Q: The target is an aminoglycoside phosphotransferase domain-containing protein, and the binder is an 83-residue minibinder.

Target sequence: MASYVLLLKEFENDETVVYKFGPNENIMGKIELNKLTRKFSELEGIPDLSIPSKFYFDRAAQRLAVCLIREGGNFPERTAFES

Starting design: NLQIEANFDDADVDEDEFKLPGVTIVVGGNFLFIDVDEDSERALRIAIRILQDLIRKYKGRPRRVRAFRNALRMVKRALRRLQ

This is the structural model for those sequences.
Amino acid sequence: MASYVLLLKEFENDETVVYKFGPNENIMGKIELNKLTRKFSELEGIPDLSIPSKFYFDRAAQRLAVCLIREGGNFPERTAFES
Amino acid sequence: NLQIEANFDDADVDEDEFKLPGVTIVVGGNFLFIDVDEDSERALRIAIRILQDLIRKYKGRPRRVRAFRNALRMVKRALRRLQ
């Protein structure tokens, strides 16, 4: 099954990065990655109860793990999980 | 490549990282990330060995062990596909 999760960076400092994540720019939750402890947290769920928030959160986390581990800790302003 | 990501409910300070040719395995504060060359028998066998070692190391953490065993099953399946 094809899936798409859009990520838009909202905040980054030396310790953390925060992305909005969701199916499109109008329907987004917020995911945080603590870069020092390597922990993902859901700061805000997707604001639509008909949308499976865990599905989108897990894929957003996967894309950000790639940013952290494979891409040298470079977190782009805009990126996406695509399968 | 075969990529596997799982998030744990139990956050911890314990972390492990293995970066070898064709194999990346990271146990972060609350996630497992695996990226292994699924066309390389050597990489797949290395990943199997690392996952078995992680299962032994984390035997007191059932959520982590479950994630490692699920990943081990997927890596073993990829190895059988090559054979």
């Amino acid at each position: 099954m094809a899936s798409y999760v859009l990520l838009l960076k909202e905040f980054e400092n030396d310790e953390t990065v925060v992305y909005k994540f969701g199916p499109n720019e109008n329907i987004m939750g917020k995911i945080e990655l603590n870069k020092l402890t390597r922990k993902f947290s859901e700061l805000e769920g997707i604001p639509d109860l008909s949308i499976p928030s865990k599905f989108y959160f897990d894929r957003a986390a996967q894309r950000l793990a790639v940013c952290l581990i494979r891409e040298g800790g470079n977190f782009p302003e805009r990126t996406a999980f695509e399968s | 490549n075969l990529q596997i990501e799982a998030n744990f409910d139990d956050a911890d300070v314990d972390e492990d990282e293995f970066k070898l040719p064709g194999v990346t395995i990271v146990v972060g504060g609350n996630f497992l990330f695996i990226d292994v060359d699924e066309d390389s028998e050597r990489a797949l066998r290395i990943a199997i060995r690392i996952l078995q070692d992680l299962i032994r190391k984390y035997k007191g953490r059932p959520r982590r062990v479950r994630a490692f065993r699920n990943a081990l099953r997927m890596v073993k399946r990829a190895l059988r596909r090559l054979q």

How do the two fit together?

A: Every structure and binding outcome here is computed, with nothing measured. The binder's fourth strand lays Phe31 against target Arg38, Phe40 and Ile69, and Phe33 against target helix residues Ala65, Val66, Ile69 and Arg70. Binder Val26 also meets target Ile69. In a binder loop, Gly29 hydrogen-bonds backbone to backbone with target Thr37 and Arg38, and binder Asn30 bonds to the backbone of target Phe40. Binder Glu17 and Asp35 form salt bridges with target Arg38 and Arg70, respectively, and binder Glu5 touches target Gln62. Each design edits the best binder so far, called the parent sequence.

Q: Does the design with Asp12Phe and Glu15Asp bind better or worse than the parent sequence?

A: Worse; predicted binding drops. In the parent, binder loop residue Asp12 grazes target Lys39, and binder Glu15 grazes target Leu36, Thr37 and Arg38. The variant cannot be placed reliably, so neither edit can be singled out.

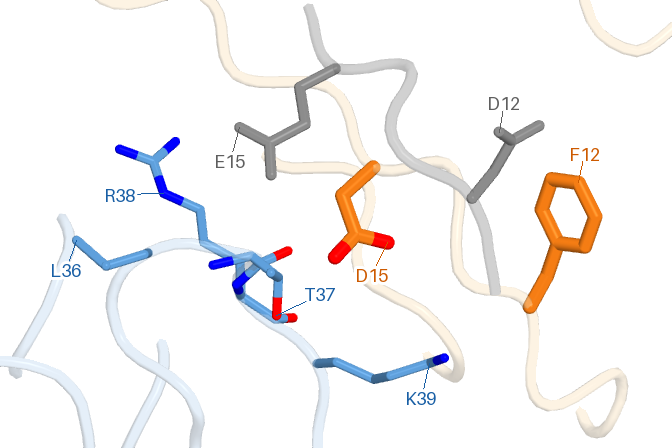
Glu15Asp and Asp12Phe near target Leu36, Thr37, Arg38 and Lys39, with old side chains gray, new ones orange and target residues blue. The close-ups each come from a single predicted structure, whose polar contacts are dashed; a bond that most other predictions lack is treated as absent in the text.

Q: Is binding preserved with Phe31Tyr?

A: No, it is predicted to be reduced. Binder Phe31 sits among target Arg38, Phe40 and Ile69, and tyrosine leaves the binding arrangement uncertain. Its added hydroxyl may be costly to bury in a largely nonpolar site.

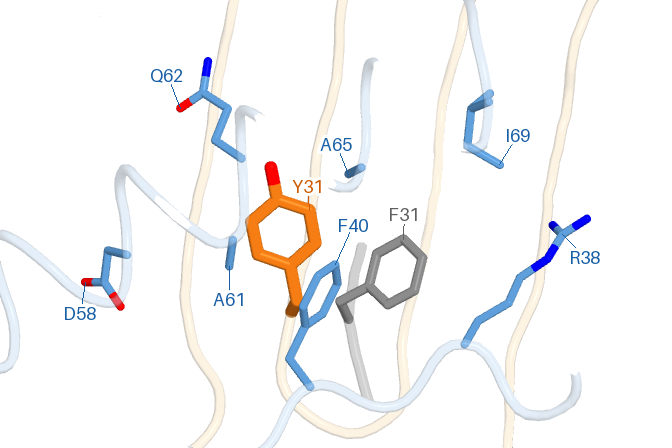
Phe31Tyr beside target Arg38, Phe40 and Ile69.

Q: Do Asp12Leu, Gly28Asn and Asn30Phe improve recognition of the target?

A: No, modelled recognition worsens. Binder Asp12 and Gly28 only skim the target, whereas binder Asn30 rests on target Lys39 and bonds to the target backbone. Phenylalanine's side chain cannot make such a bond, which may matter, but three edits and no dependable complex leave the cause open.

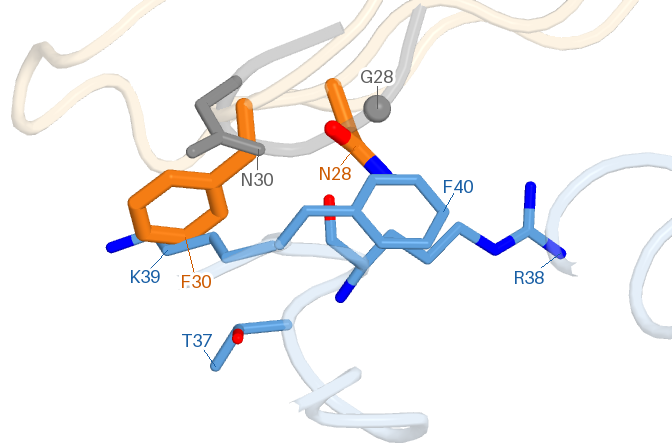
Asn30Phe and Gly28Asn, laid onto the parent's pose, near target Thr37, Arg38, Lys39 and Phe40.

Q: Is binding stronger or weaker with Ala11Asp and Val13Glu?

A: Far stronger, by prediction. Binder position 11 gives up its contact with target Lys39, while position 13 in the same loop, previously without a steady partner, forms a salt bridge to that lysine. The charge pairing plausibly explains the gain, though the edits are not tested apart. Both enter the parent sequence.

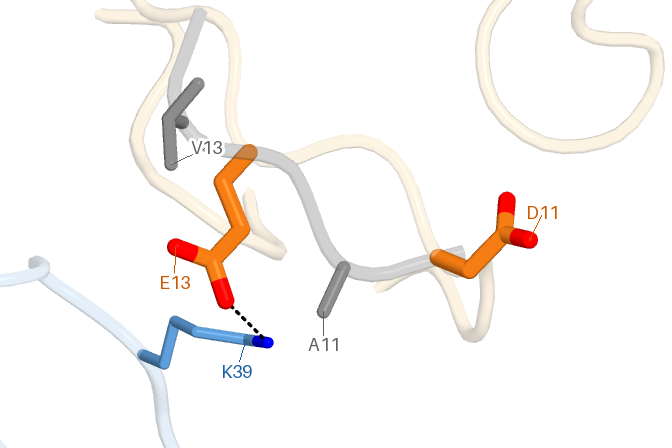
Ala11Asp and Val13Glu beside target Lys39.

Q: Does binding hold up with Asp35Tyr?

A: No, computed binding falls. Tyrosine still lies against target Arg70, but a hydrogen bond replaces the salt bridge. Elsewhere, binder Asn7 gains a bond to target Asp58, and binder Glu5 loses touch with target Ala61. A negative charge probably suits the arginine better than a neutral ring does.

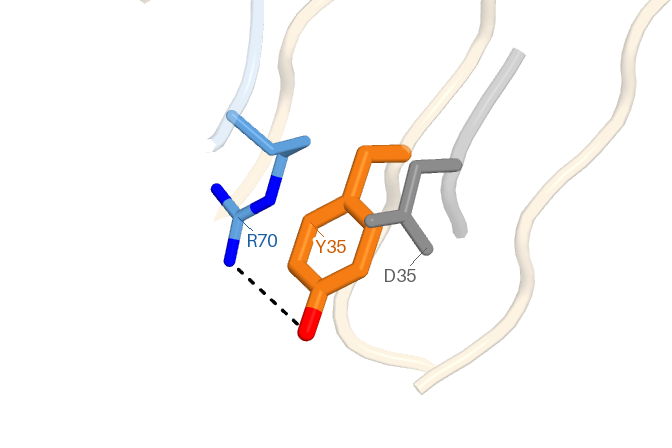
Asp35Tyr beside target Arg70.

Q: Do Glu5Thr and Gly28Ser confer better recognition?

A: No, predicted recognition worsens sharply. On the binder's first strand, Glu5 contacts target Ala61 and Gln62; threonine keeps only the latter, adding a hydrogen bond. Binder Ser28 leans on target Arg38, and binder Gly29 loses its backbone bond to that residue. A disturbed loop or the shorter side chain at position 5 could be responsible.

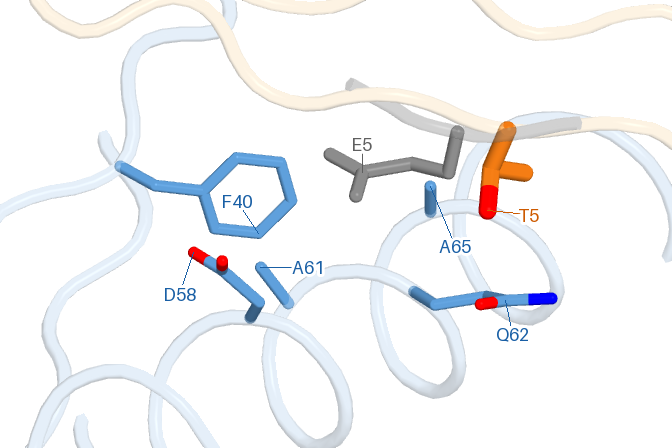
Glu5Thr near target Phe40, Ala61 and Gln62.

Q: If I order the Asn30Leu and Asp35Glu design, should I expect better or worse binding?

A: Expect much worse. No trustworthy complex emerges. Leucine lacks the polar group that binder Asn30 can offer the backbone of target Phe40, and glutamate lengthens the acid paired with target Arg70. Either change might spoil a polar contact.

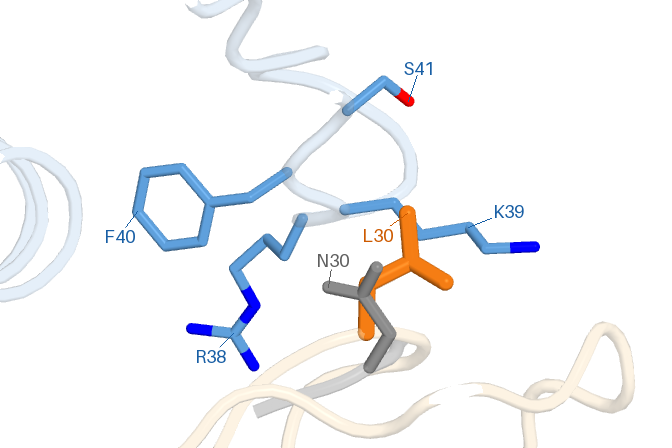
Asn30Leu, laid onto the parent's pose, near target Arg38, Lys39, Phe40 and Ser41.

Q: Is binding preserved in the Glu5Lys design?

A: No, it is greatly reduced in the prediction. Lysine stays against target Gln62 but leaves target Ala61, although binder Asn7 gains a hydrogen bond to target Asp58. A long, positively charged side chain seems a poor match for this stretch of helix.

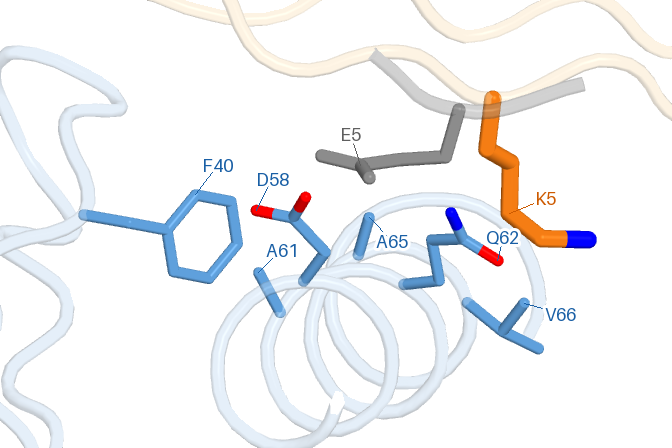
Glu5Lys near target Asp58, Ala61 and Gln62.

Q: Does Glu5His improve recognition?

A: Yes, predicted recognition improves. Histidine keeps the contacts with target Ala61 and Gln62, and hydrogen bonds appear from binder Gln3 to target Gln62 and from binder Asn7 to target Asp58. The latter also appears with lysine, so it is unlikely to be the whole explanation. A compact, mostly neutral ring may seat the strand better. Glu5His joins the parent sequence.

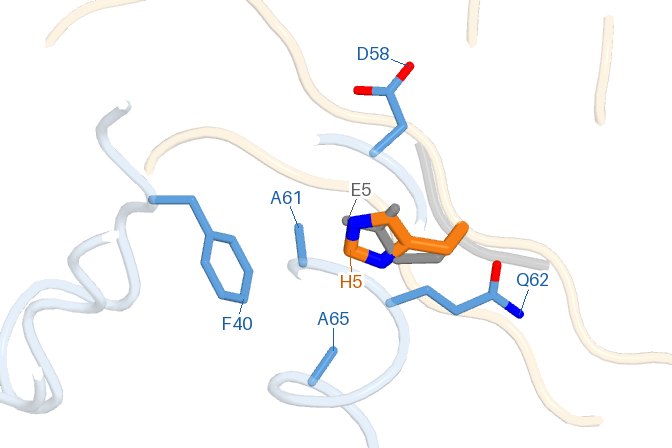
Glu5His near target Asp58, Ala61 and Gln62.

Q: Does Gln3Ser bind better or worse than that parent?

A: Worse; modelled binding drops. Binder position 3 switches its hydrogen bond from target Gln62 to target Arg70, and binder Phe33 loses contact with that arginine. The new bond apparently does not repay those losses.

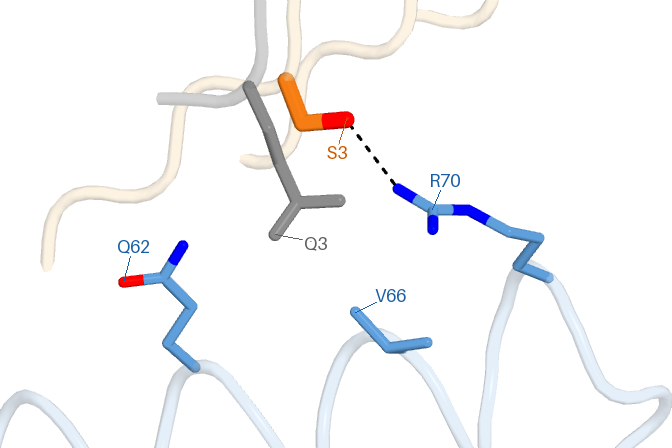
Gln3Ser near target Gln62, Val66 and Arg70.

Q: Is binding retained with Asn7Lys, Asp12Trp and Gly29Ser?

A: No, predicted binding falls steeply. In the parent, binder Asn7 bonds to target Asp58, binder Gly29 pairs with the target backbone, and binder Asp12 has no lasting contact. Glycine allows backbone shapes that serine disfavors, so the loop may suffer, but the variant's placement is too uncertain to assign a cause.

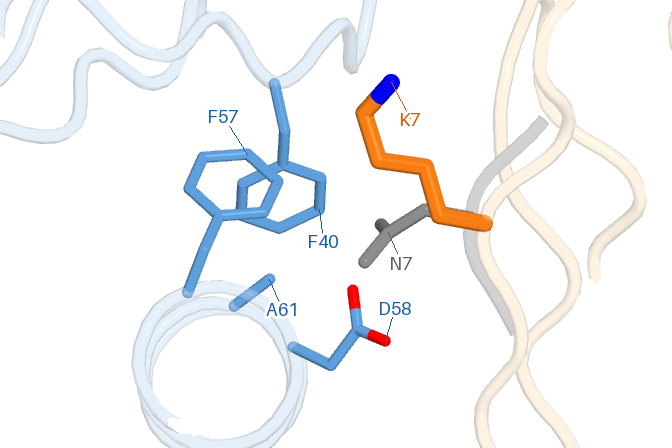
Asn7Lys near target Phe40, Phe57, Asp58 and Ala61.

Q: Does Val27Glu give better recognition?

A: No, computed recognition is far worse. Binder Val27, on the third strand, only brushes target Arg38, and glutamate finds no steady partner. Binder Gln3 loses its bond to target Gln62, yet binder Asp11 gains a salt bridge to target Lys39 and binder Asn7 meets target Phe57. These contacts do not explain so large a loss.

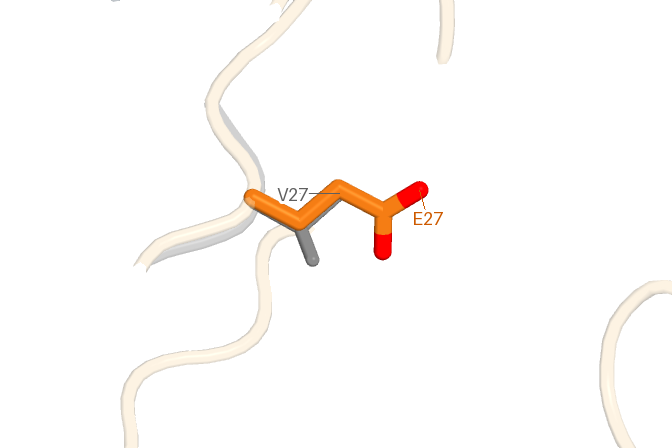
Val27Glu, with no target residue close enough to be drawn.

Q: Do Val26Phe, Phe31Gln and Asp35Glu raise or lower binding?

A: They lower predicted binding greatly, leaving no reliable pose. The edits enlarge a side chain touching target Ile69, replace the ring against target Phe40 and Ile69 with a polar amide, and lengthen the acid at target Arg70. Disrupted nonpolar packing is plausible, but no edit is isolated.

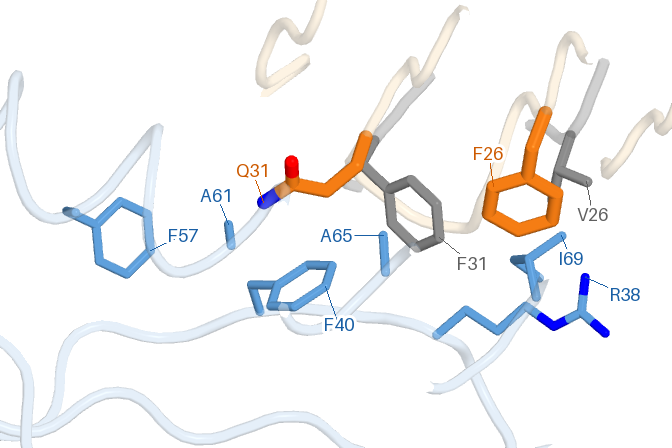
Phe31Gln and Val26Phe near target Arg38, Phe40 and Ile69.

Q: Is binding preserved with Asp11Lys, Glu15Ile and Asp16Val?

A: No, it is expected to be much weaker. In this parent, binder Glu15 forms a salt bridge with target Arg38; isoleucine keeps only the packing. Binder Lys11 now lies against target Lys39, and binder position 16 loses its faint touch on target Arg38. Removing three acids and adding a base probably undermines attraction to this positive patch.

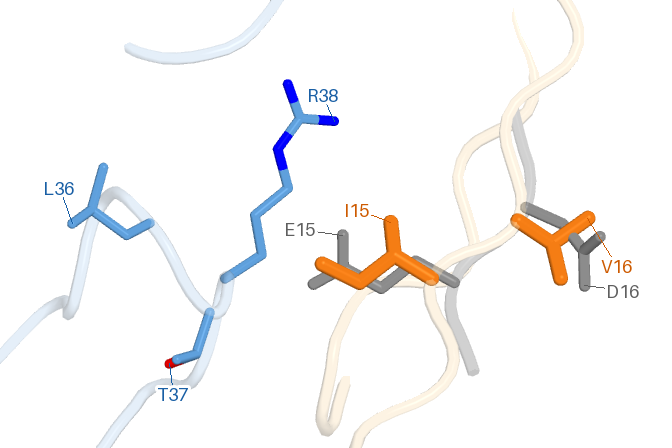
Glu15Ile and Asp16Val near target Leu36, Thr37 and Arg38.

Q: Does His5Arg improve recognition?

A: No, modelled recognition worsens greatly. Arginine touches target Ala61 and Gln62 just as histidine does, so the contacts give no reason. Together with the lysine result, it suggests that long, positive side chains are unwelcome here.

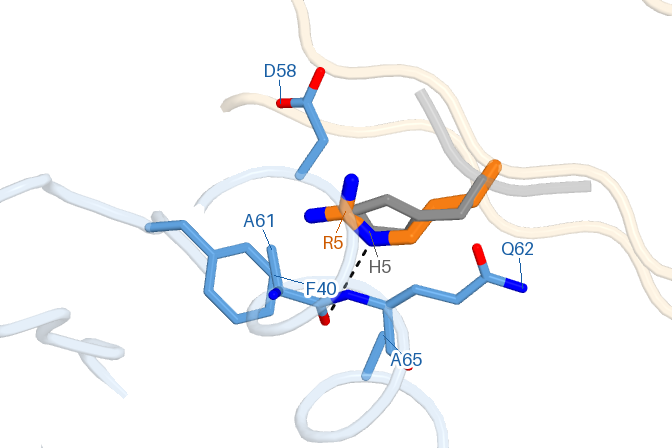
His5Arg near target Phe40, Ala61 and Gln62.

Q: Would Glu15Trp bind better or worse than the parent sequence?

A: Worse; predicted binding declines. Tryptophan stays against target Arg38 and hydrogen-bonds to the backbone of target Leu36, while binder Asp11 settles against target Lys39. The salt bridge from binder position 15 is gone, however, and seems to be worth more than these additions.

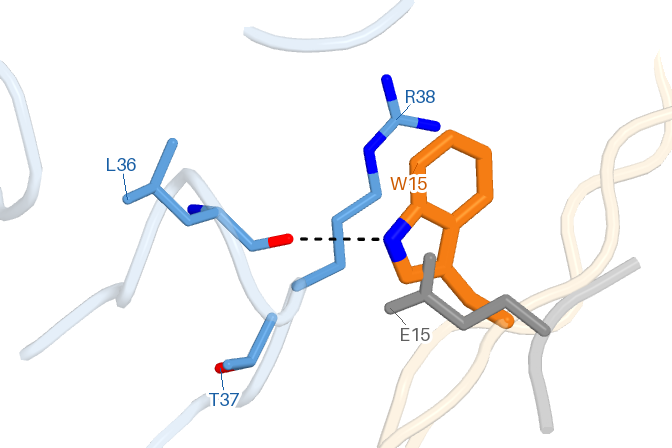
Glu15Trp beside target Leu36, Thr37 and Arg38.

Q: Is binding preserved with His5Phe, Val23Ala and Met74Ile?

A: Preserved and improved, in the prediction. Phenylalanine keeps target Ala61 and Gln62 and also reaches target Phe40 and Ala65, though binder Asn7 loses its bond to target Asp58. Binder positions 23, on the third strand, and 74, on the second helix, have no stable target contact before or after. Broader nonpolar packing is a likely contributor, but effects within the binder cannot be excluded. All three edits enter the parent sequence.

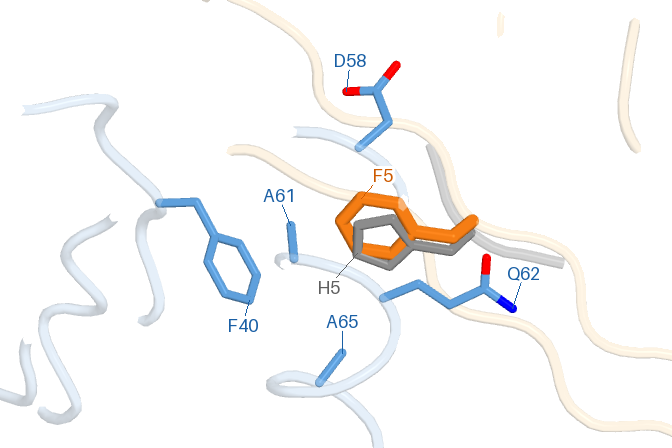
His5Phe near target Phe40, Ala61, Gln62 and Ala65.

Q: Do Gln3Val and Phe5Trp confer improved recognition?

A: No, predicted recognition is much poorer. Valine touches target Gln62 without glutamine's hydrogen bond, and binder Phe33 parts from target Arg70. Tryptophan meets the same target residues as phenylalanine. The lost bond, the bulkier ring or both may be at fault.

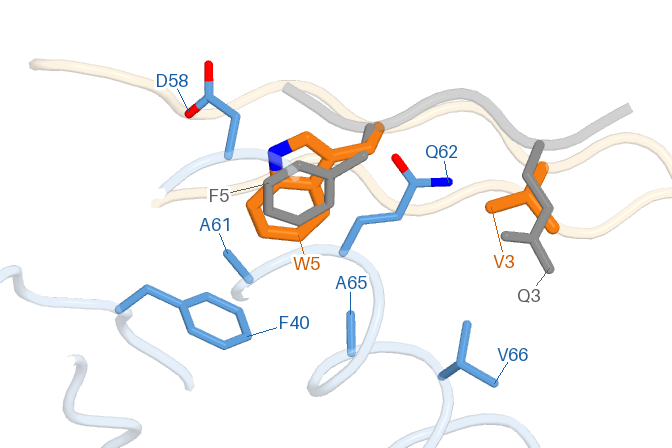
Phe5Trp and Gln3Val near target Phe40, Ala61, Gln62 and Ala65.

Q: Is binding better or worse with Phe5Gln and Asn30Glu?

A: Far worse by prediction, with no convincing placement on the target. Glutamine removes the ring lying between target Phe40 and the target helix, and glutamate puts a charge where binder Asn30 bonds to the target backbone. Either could account for the drop.

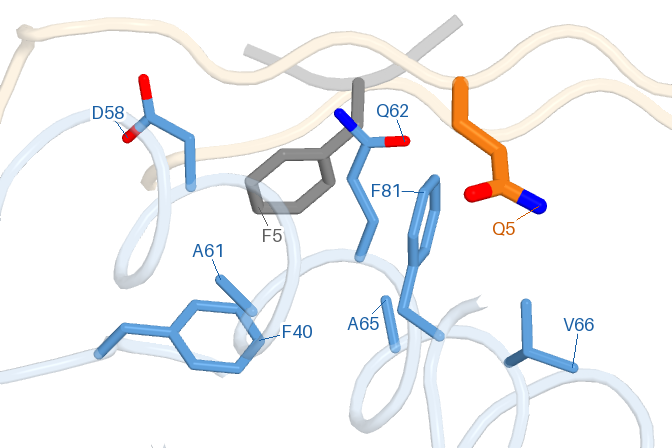
Phe5Gln near target Phe40, Ala61, Gln62 and Ala65.

Q: Which design is best overall?

A: The one carrying Glu5Phe, Ala11Asp, Val13Glu, Val23Ala and Met74Ile relative to the start. It is predicted to bind far better than the starting design, and its interface is modelled with confidence.

Final design: NLQIFANFDDDDEDEDEFKLPGATIVVGGNFLFIDVDEDSERALRIAIRILQDLIRKYKGRPRRVRAFRNALRIVKRALRRLQ

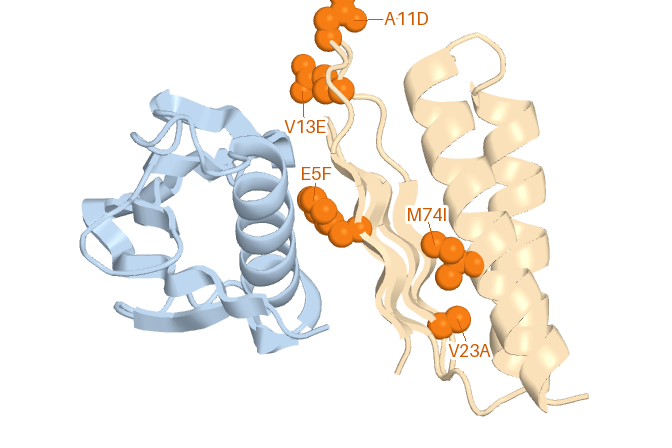
The whole final complex, with the target pale blue, the binder pale orange and side chains that differ from the start as orange spheres.

Q: What does this target want from a binder?

A: The predictions favor a nonpolar center, with binder Phe5, Val26, Phe31 and Phe33 covering target Phe40 and the target helix face from Ala61 to Ile69. Binder position 5 does best with a medium-sized ring, and position 31 prefers phenylalanine to tyrosine.

Around that center, they favor acids facing the target's basic residues: binder Glu13 against target Lys39, binder Glu15 and Glu17 paired with target Arg38, and binder Asp35 with target Arg70. They also favor keeping binder Gln3 for its bond to target Gln62, and binder Gly28, Gly29 and Asn30 along the target backbone, though that loop is only ever edited alongside other positions.

They disfavor lysine or arginine at binder position 5, aromatic rings in place of the acids at binder positions 15 and 35, and glutamate in place of binder Val27, even though that valine scarcely meets the target.